Designing a minibinder against TsaB

The target is the gammaproteobacterial tRNA threonylcarbamoyladenosine biosynthesis protein TsaB: MSGERILAIDTATEGCSAALLIGEEIVEQFEVTPRGHTQRILPMVDQLLAEAECTLQQLDAIAFDRGPGSFTGLRITAGVVQGLAYGAERPVIPVSSLAALASAHFQQHGVANILSGIDARMGELYWGAFCIDEQGIPQLQGAECVAAVDSLPLPPSVAGTWNGVGSGWGSDGEALQTRFGASVRQTDADALPHAREVARLAVHDLLQGKVLAAEEAQPIYLRNNVVHQKR

The starting binder has 89 residues: DFIKEFKKAFEELEEKGKGDTNNIFKIAEFIVKKAMKMEEDVDIDFDELDEKLTREQEKKIEEAFKKLDEETKEAYKELRKDNKEEKKK

This is the structural model for those sequences.
């Protein structure tokens, strides 16, 4: 039985990855590369498709890490996904980088309460609190934000203890430990978003028909996200 | 050649994306090339992560990308409209 077919792409951070999900199986290529995302991501896609004997047109959707993350990395992801999805006439599925971090940690450790933080530079973090539900899906508590540690929202008290994941726990680790340490049991500051988790999370949206057209493959820009234009 | 087509699309980026809608990777190249041109006020390599940006540079890049995203979305709408008209013929 073939099941769903999802190609996922993630260049939101120094991690560069692509993953192909077919049914219950996910095959990923992942590299840490501070430079060269544009030169690596399409060869990864090409190799994954060739090894699975899968064409772009056989995909049900193309999933992508929509951020938050590196501005240039997110733009590479968006351009590649738009081009592939438009050419293949397949829909796209956006996935949060913060949710992908939470999902990976849950898959590895079974801990359901996760504070994802990515270093946003200039004393701020991209931040989200997630509680993994019974279906294994990270449920965002409140909203994703970008803020300094002192301004981050408190996690829901009913959830008990938390684990911290992502580069923000390295860049601002002492401040985060001071503010949240009584509630945080373990941290993993080296965790990066992976296309494997982007694919895994996208299955749920695909099955619910929560898909977008190729041109809607756009990143989220939390720091300058204006809902209403000035007059 | 999937990879060869992507590299060719990147090499043709300065020729712009006028009417080159049937090549999957030329669309991606066009979008990437437009983003690179919008970064002329910020001296960064497109393959390099955002390690040295100031807050003002980040705002400029975000605004440029949002404008690019809006233009790209409109271009795709036009491509889909044209494809429907060709199929009716």
């Amino acid at each position: 039985m073939s099941g769903e077919r999802i190609l996922a792409i993630d260049t939101a951070t120094e991690g560069c990855s692509a993953a192909l999900l077919i049914g219950e199986e996910i095959v990923e290529q992942f590299e840490v590369t501070p430079r060269g995302h544009t030169q690596r991501i399409l060869p990864m896609v090409d190799q994954l498709l060739a090894e699975a004997e899968c064409t772009l047109q056989q995909l049900d959707a193309i999933a992508f890490d929509r951020g938050p993350g590196s501005f240039t990395g997110l733009r590479i992801t968006a351009g590649v996904v738009q081009g592939l999805a438009y050419g293949a006439e397949r829909p796209v599925i956006p996935v949060s980088s913060l949710a992908a971090l939470a999902s990976a940690h849950f898959q590895q450790h079974g801990v359901a309460n996760i504070l994802s933080g990515i270093d946003a530079r200039m004393g701020e973090l991209y931040w989200g609190a997630f509680c993994i539900d019974e279906q294994g899906i990270p449920q965002l508590q409140g909203a994703e934000c970008v803020a300094a540690v002192d301004s981050l929202p408190l996690p829901p008290s009913v959830a008990g203890t938390w684990n911290g994941v992502g580069s923000g726990w390295g860049s601002d680790g002492e401040a985060l430990q001071t503010r949240f340490g009584a509630s945080v049991r373990q941290t993993d500051a080296d965790a990066l978003p992976h296309a494997r988790e982007v694919a895994r999370l996208a299955v749920h949206d695909l099955l619910q028909g929560k898909v977008l057209a190729a041109e809607e493959a756009q990143p989220i820009y939390l720091r300058n996200n204006v809902v209403h234009q000035k007059r | 050649d999937f990879i060869k087509e992507f590299k060719k699309a990147f090499e043709e980026l300065e020729e712009k994306g006028k009417g080159d809608t049937n090549n999957i990777f030329k669309i991606a190249e066009f979008i990437v090339k437009k983003a690179m041109k919008m970064e002329e006020d910020v001296d960064i390599d497109f393959d390099e992560l955002d390690e040295k940006l100031t807050r003002e540079q980040e705002k400029k890049i975000e605004e440029a990308f949002k404008k690019l995203d809006e233009e790209t979305k409109e271009a795709y709408k036009e491509l889909r409209k044209d494809n429907k008209e060709e199929k009716k013929k």

The site centers on the target helix running from Phe71 to Gly87. The binder's second helix covers its glycine-rich face and neighboring Leu42, a loop hydrogen-bonds to Ser70 and Thr72, and the third helix runs from Met122 and Arg223 past Arg75 to Glu215 and Tyr86. All structures and effects on binding here are computed, not measured. Each mutant is built on the current lead, initially the starting binder, and compared with it.

1. Should the binder carry E51D + L53Q, its predicted affinity holds steady. Both loop positions are peripheral: the shorter acid trades a glancing contact with target Arg121 for one with Met122, and the glutamine gives up leucine's faint touch on target Phe71 and Met122. The starting binder remains the current lead.

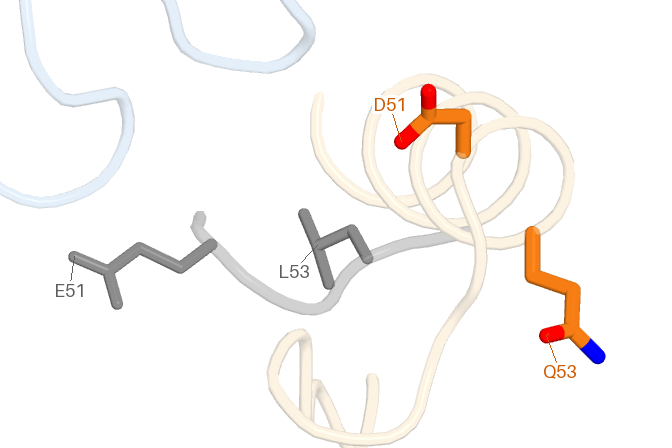
E51D and L53Q, with the old binder laid onto the new pose, old side chains gray and new ones orange; target residues, blue in close-ups, are too distant to appear. Here and below, any dashes link polar atoms that lie close in one sampled model; a bond that most other predictions lack is treated as absent in the text.

2. For D50W + D69Y, the computed verdict is destabilizing for binding. The mutant cannot be placed reliably. Binder Asp50 had hydrogen-bonded to target Ser70, Thr72 and the adjoining backbone, while binder Asp69 paired with target Arg75. Bulky, uncharged aromatics probably cannot replace these compact acids, though either mutation could be responsible.

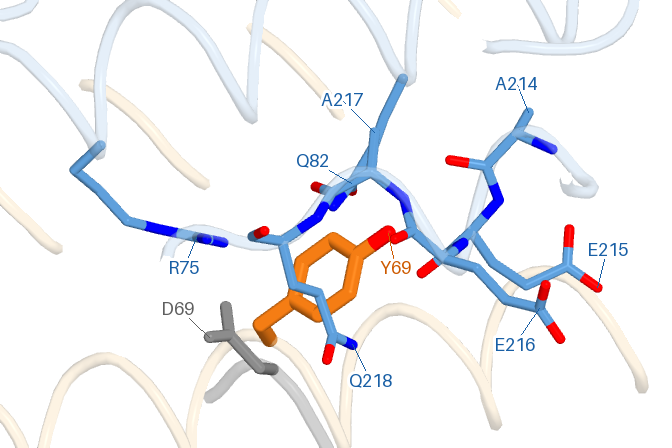
D69Y, laid onto the earlier pose, near target Arg75, Gln82 and Gln218.

3. Should T21K + N83R be adopted, the target is expected to be held more tightly. Binder position 21, previously out of contact, forms a salt bridge with target Asp46. The new arginine replaces asparagine's hydrogen bond to target Tyr86 with packing, a backbone hydrogen bond and a salt bridge to Glu89. Long cations plausibly suit these acidic margins. This becomes the current lead.

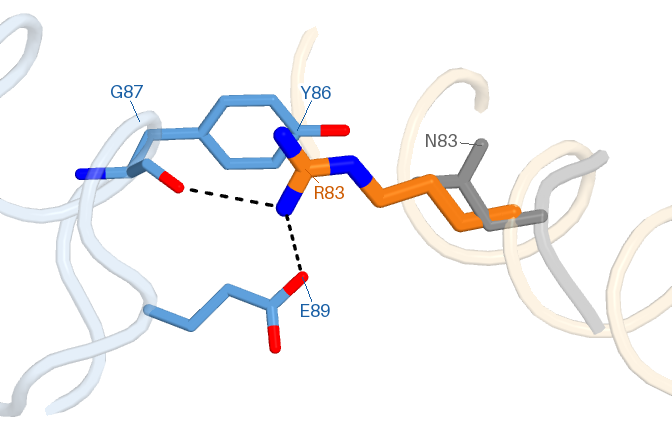
N83R beside target Tyr86, Gly87 and Glu89.

4. With A28V + E29R, predicted affinity falls. Valine keeps alanine's contacts with target Leu42, Val80 and Gly83 and adds Leu84, but the arginine only grazes Leu42, where glutamate had packed. Binder Phe25 also loses target Leu56. A branched side chain may hold the two helices apart, although the arginine could share the blame.

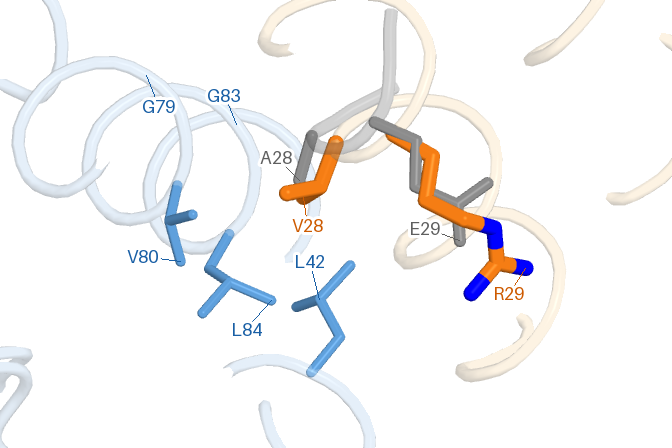
A28V and E29R facing target Leu42, Val80, Gly83 and Leu84.

5. K21Q + R80P is modelled as destabilizing for binding. Glutamine exchanges the salt bridge to target Asp46 for packing and a backbone hydrogen bond at Leu56. Proline forfeits arginine's contact with target Tyr86 and its salt bridge to Glu215. With nothing gained at that position, and a helix likely disturbed, proline is my stronger suspect.

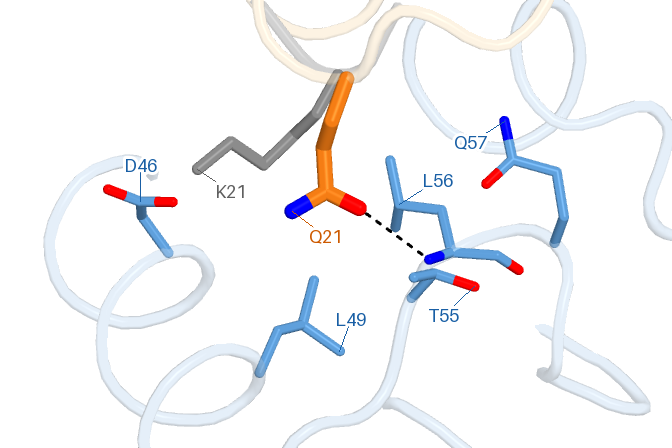
K21Q near target Asp46, Leu56 and Gln57.

6. Should D20K + R55K + F65M be adopted, the modelled grip on the target weakens. Binder position 20 makes no lasting contact either way, and Lys55 keeps the salt bridge to target Glu124 while adding Met122. Methionine retains target Phe71 and Arg75 but loses Tyr221. A flat ring may fill this aromatic corner better, though that mutation is not isolated.

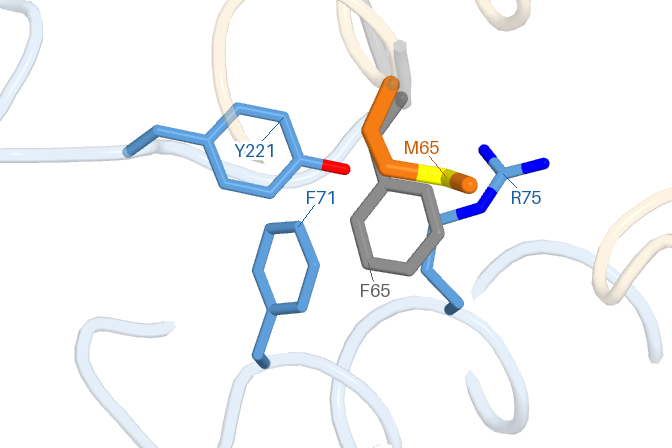
F65M among target Phe71, Arg75 and Tyr221.

7. If the binder carries Y76H + R83I, its affinity is predicted to drop. The smaller histidine still meets target Tyr86 and Glu215 but no longer Gln82. Isoleucine merely brushes target Tyr86, losing arginine's hydrogen bond and its bridge to Glu89. Binder Lys18 picks up that acid, apparently without making good the loss.

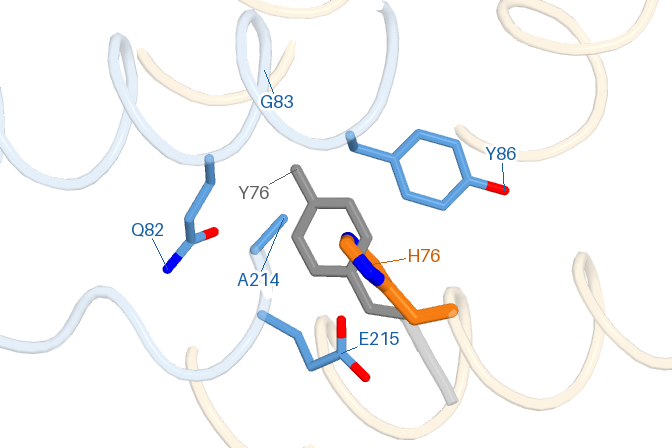
Y76H near target Gln82, Tyr86 and Glu215.

8. The prediction for F25R + F46V + L53F is severely destabilizing for binding. No dependable bound arrangement emerges. Binder Phe25 had covered target Leu42, Val45, Asp46, Leu56 and Leu84, whereas binder Phe46 rested on Thr72 and Leu53 hardly made contact. Putting a charge into that largely hydrophobic patch is the likeliest cause.

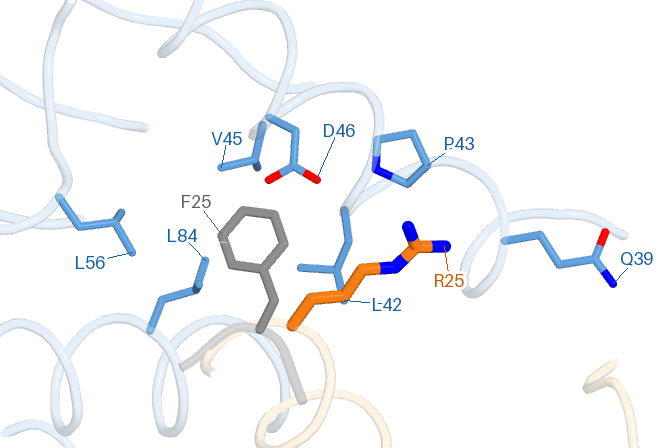
F25R against target Leu42, Val45, Asp46, Leu56 and Leu84.

9. Adopt F25N + F65T, and the target is expected to be held more weakly. Again the placement is uncertain. One binder ring leaves the target's leucine patch and the other leaves Phe71, Arg75 and Tyr221. Small polar replacements presumably bury too little nonpolar surface.

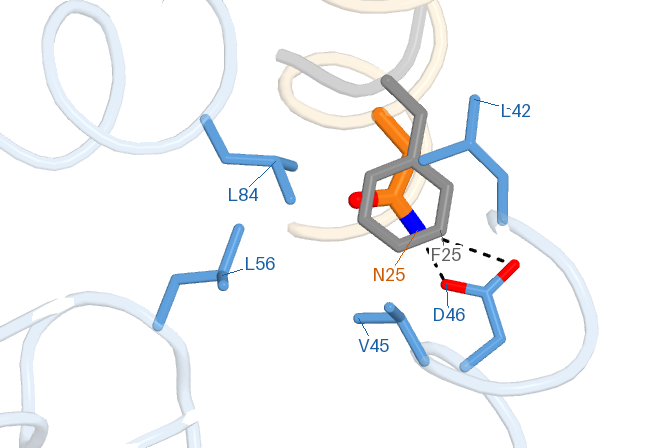
F25N near target Leu42, Val45, Leu56 and Leu84.

10. Should the binder carry A28R + D69N, computed affinity declines. This complex also cannot be modelled with confidence. Arginine seems far too large for alanine's place against target Leu42, Val80 and Gly83, and asparagine lacks the charge that paired with target Arg75. Both readings fit the earlier mutants at these positions, without separating the effects.

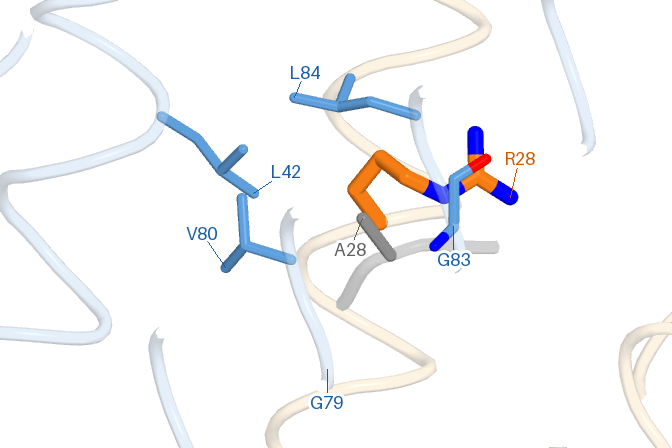
A28R facing target Leu42, Val80 and Gly83.

11. E39I + R55K + K87R is predicted to stabilize binding. Isoleucine just reaches target Thr72, which glutamate did not. Lys55 packs on target Met122, shedding both arginine's bridge to Glu124 and its unfavorable proximity to Arg223. Binder Arg87 lacks lysine's bridge to target Glu89 in this model. Relieved repulsion may help, but R55K also appeared in mutant 6, and the contacts do not clearly explain the gain. All three mutations enter the current lead.

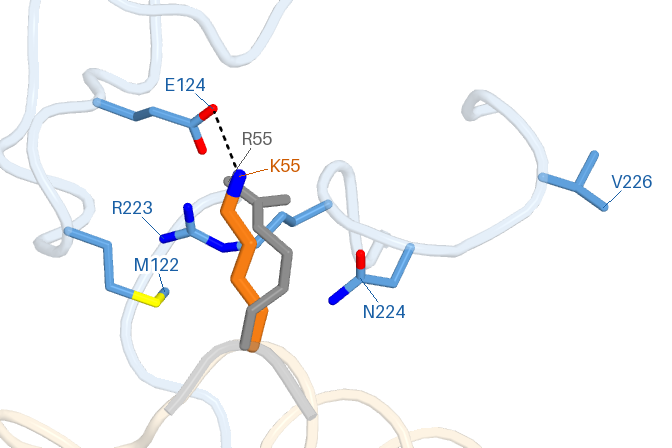
R55K near target Met122, Glu124 and Arg223.

12. Should I24M + F25M be adopted, a looser hold on the target is predicted. Binder Met24 keeps target Leu56 and Gly87 but exchanges Leu84 for Ala88. Binder Met25 keeps target Leu42, Val45 and Asp46 but loses Leu56 and Leu84. Neither now covers Leu84, suggesting that shape matters here as well as hydrophobicity.

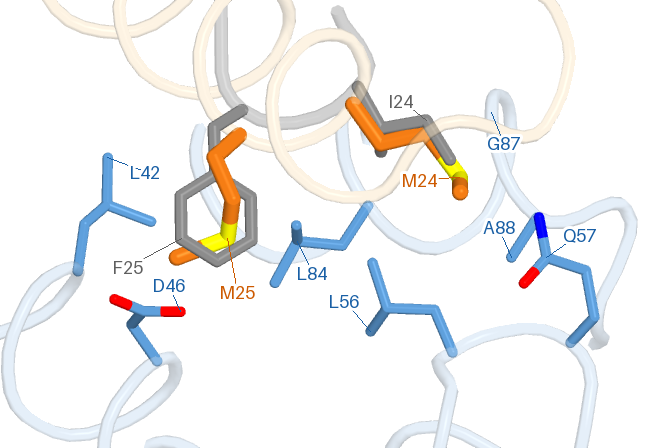
I24M and F25M around target Leu42, Leu56, Leu84 and Gly87.

13. With K21I + E62R, affinity is expected to stay about level. Isoleucine swaps the bridge to target Asp46 for packing on Leu56. Arginine keeps glutamate's contacts with target Phe71 and Asn224, loses Tyr221 and hydrogen-bonds to the Arg223 backbone. Neither original charge looks indispensable, though opposing effects could cancel. The current lead stands.

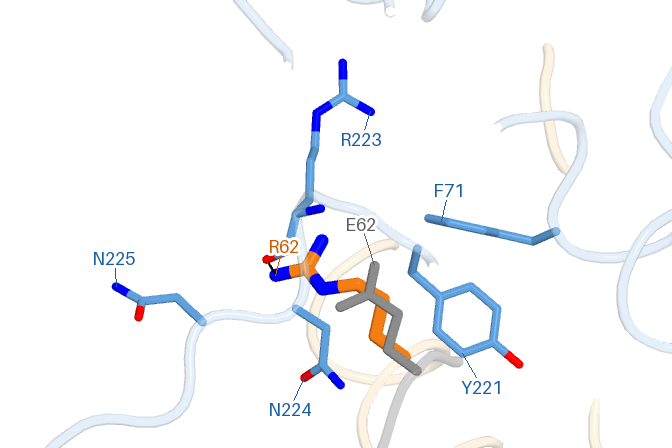
E62R beside target Phe71, Tyr221, Arg223 and Asn224.

14. For I31P + K59R, the modelled verdict is destabilizing for binding. Proline abandons isoleucine's packing on target Gly79 and Gln82, while arginine loses only a marginal contact with Asn224. The binder shifts, losing its links to target Asp46 and Gln57 at the start of its second helix. Proline probably distorts that helix.

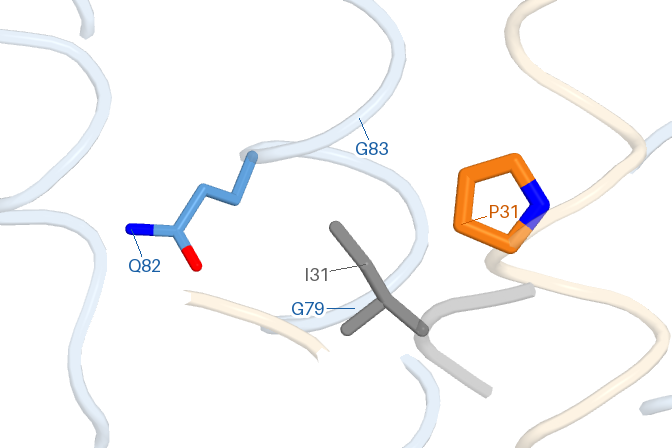
I31P opposite target Gly79, Gln82 and Gly83.

15. Should L53M + K59E + E62W be adopted, the target is predicted to be held about as tightly. Binder residue 53 gains packing on target Phe71 and a backbone hydrogen bond to Arg121, while residue 59 drops its faint contact with Asn224. Tryptophan keeps target Tyr221 and Asn224 but loses Phe71. The gains and losses seem to balance, and the mutations are not kept.

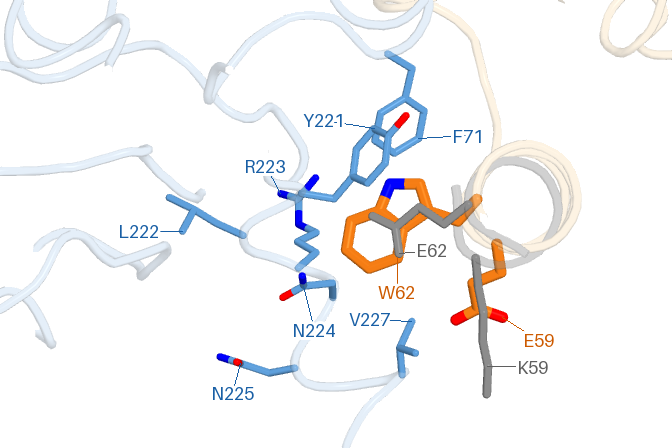
E62W and K59E near target Phe71, Tyr221, Arg223 and Asn224.

16. Should the binder carry A35N + E51T + I61L, its predicted affinity rises. Asparagine adds a hydrogen bond to target Arg75, where alanine only packed, and leucine settles against target Phe71, which isoleucine only skimmed. These gains plausibly outweigh the salt bridge to target Arg121 that threonine gives up. The trio joins the current lead.

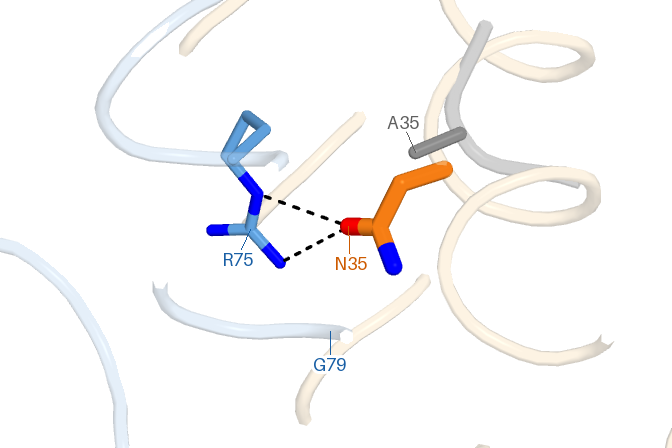
A35N beside target Arg75 and Gly79.

17. F10I + E29Q is computed to be stabilizing for binding. Isoleucine packs on target Tyr86 and glutamine on target Leu42, just as their predecessors did, so these contacts do not explain the improvement. A neutral amide may sit more comfortably beside leucine than a charge does. Elsewhere, binder Asn35 switches to the backbone of target Arg75, and binder Met36 regains Thr72. Both mutations are kept.

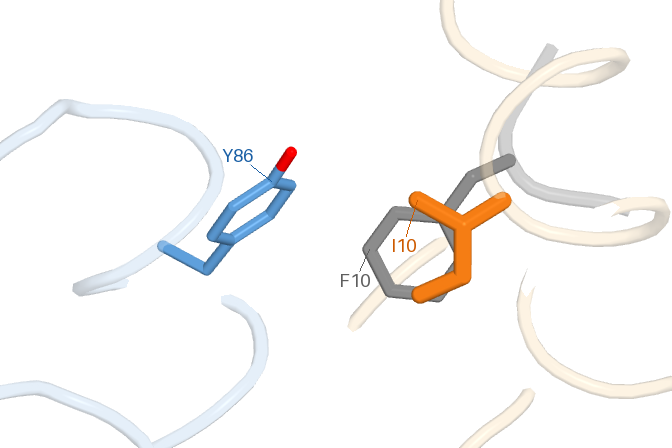
F10I against target Tyr86.

Mutant 17 is the best design overall, confidently modelled and predicted to bind far better than the start. It carries F10I + T21K + E29Q + A35N + E39I + E51T + R55K + I61L + N83R + K87R.

Its sequence is: DFIKEFKKAIEELEEKGKGDKNNIFKIAQFIVKKNMKMIEDVDIDFDELDTKLTKEQEKKLEEAFKKLDEETKEAYKELRKDRKEERKK

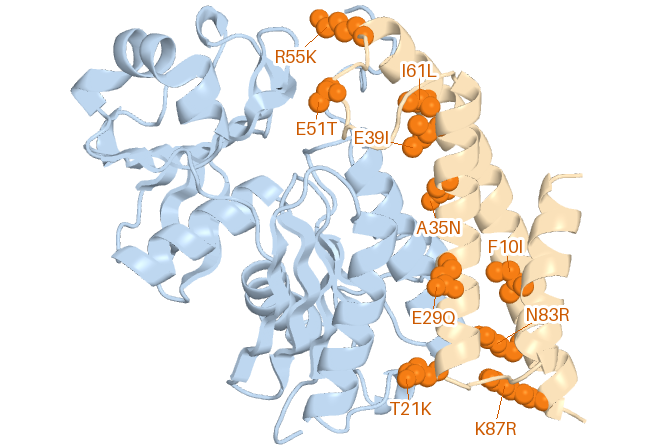
The final complex, with target pale blue, binder pale orange and side chains that differ from the start as orange spheres.

Because every mutant combines mutations, individual preferences remain inferences. The predictions favor a closely fitted hydrophobic face on the binder's second helix: Ile24 and aromatic Phe25 over the target's leucines, a small Ala28 against target Val80 and Gly83, and Ile31 over target Gly79. Around target Phe71, they favor binder Phe65 and Leu61.

Among polar contacts, they favor compact acids at binder positions 50, for target Ser70 and Thr72, and 69, for target Arg75, whose backbone also meets binder Asn35. Binder Tyr76, Arg80 and Arg83 surround target Tyr86, with the arginines reaching Glu215 and Glu89; binder Arg87 also pairs with Glu89 in the final model. Binder positions 21, 51, 53 and 62 appear more forgiving.

The predictions argue against prolines in the contacting helices, extra bulk at binder position 28, smaller or polar replacements for the rings at 25 and 65, and removal of the acids at 50 and 69.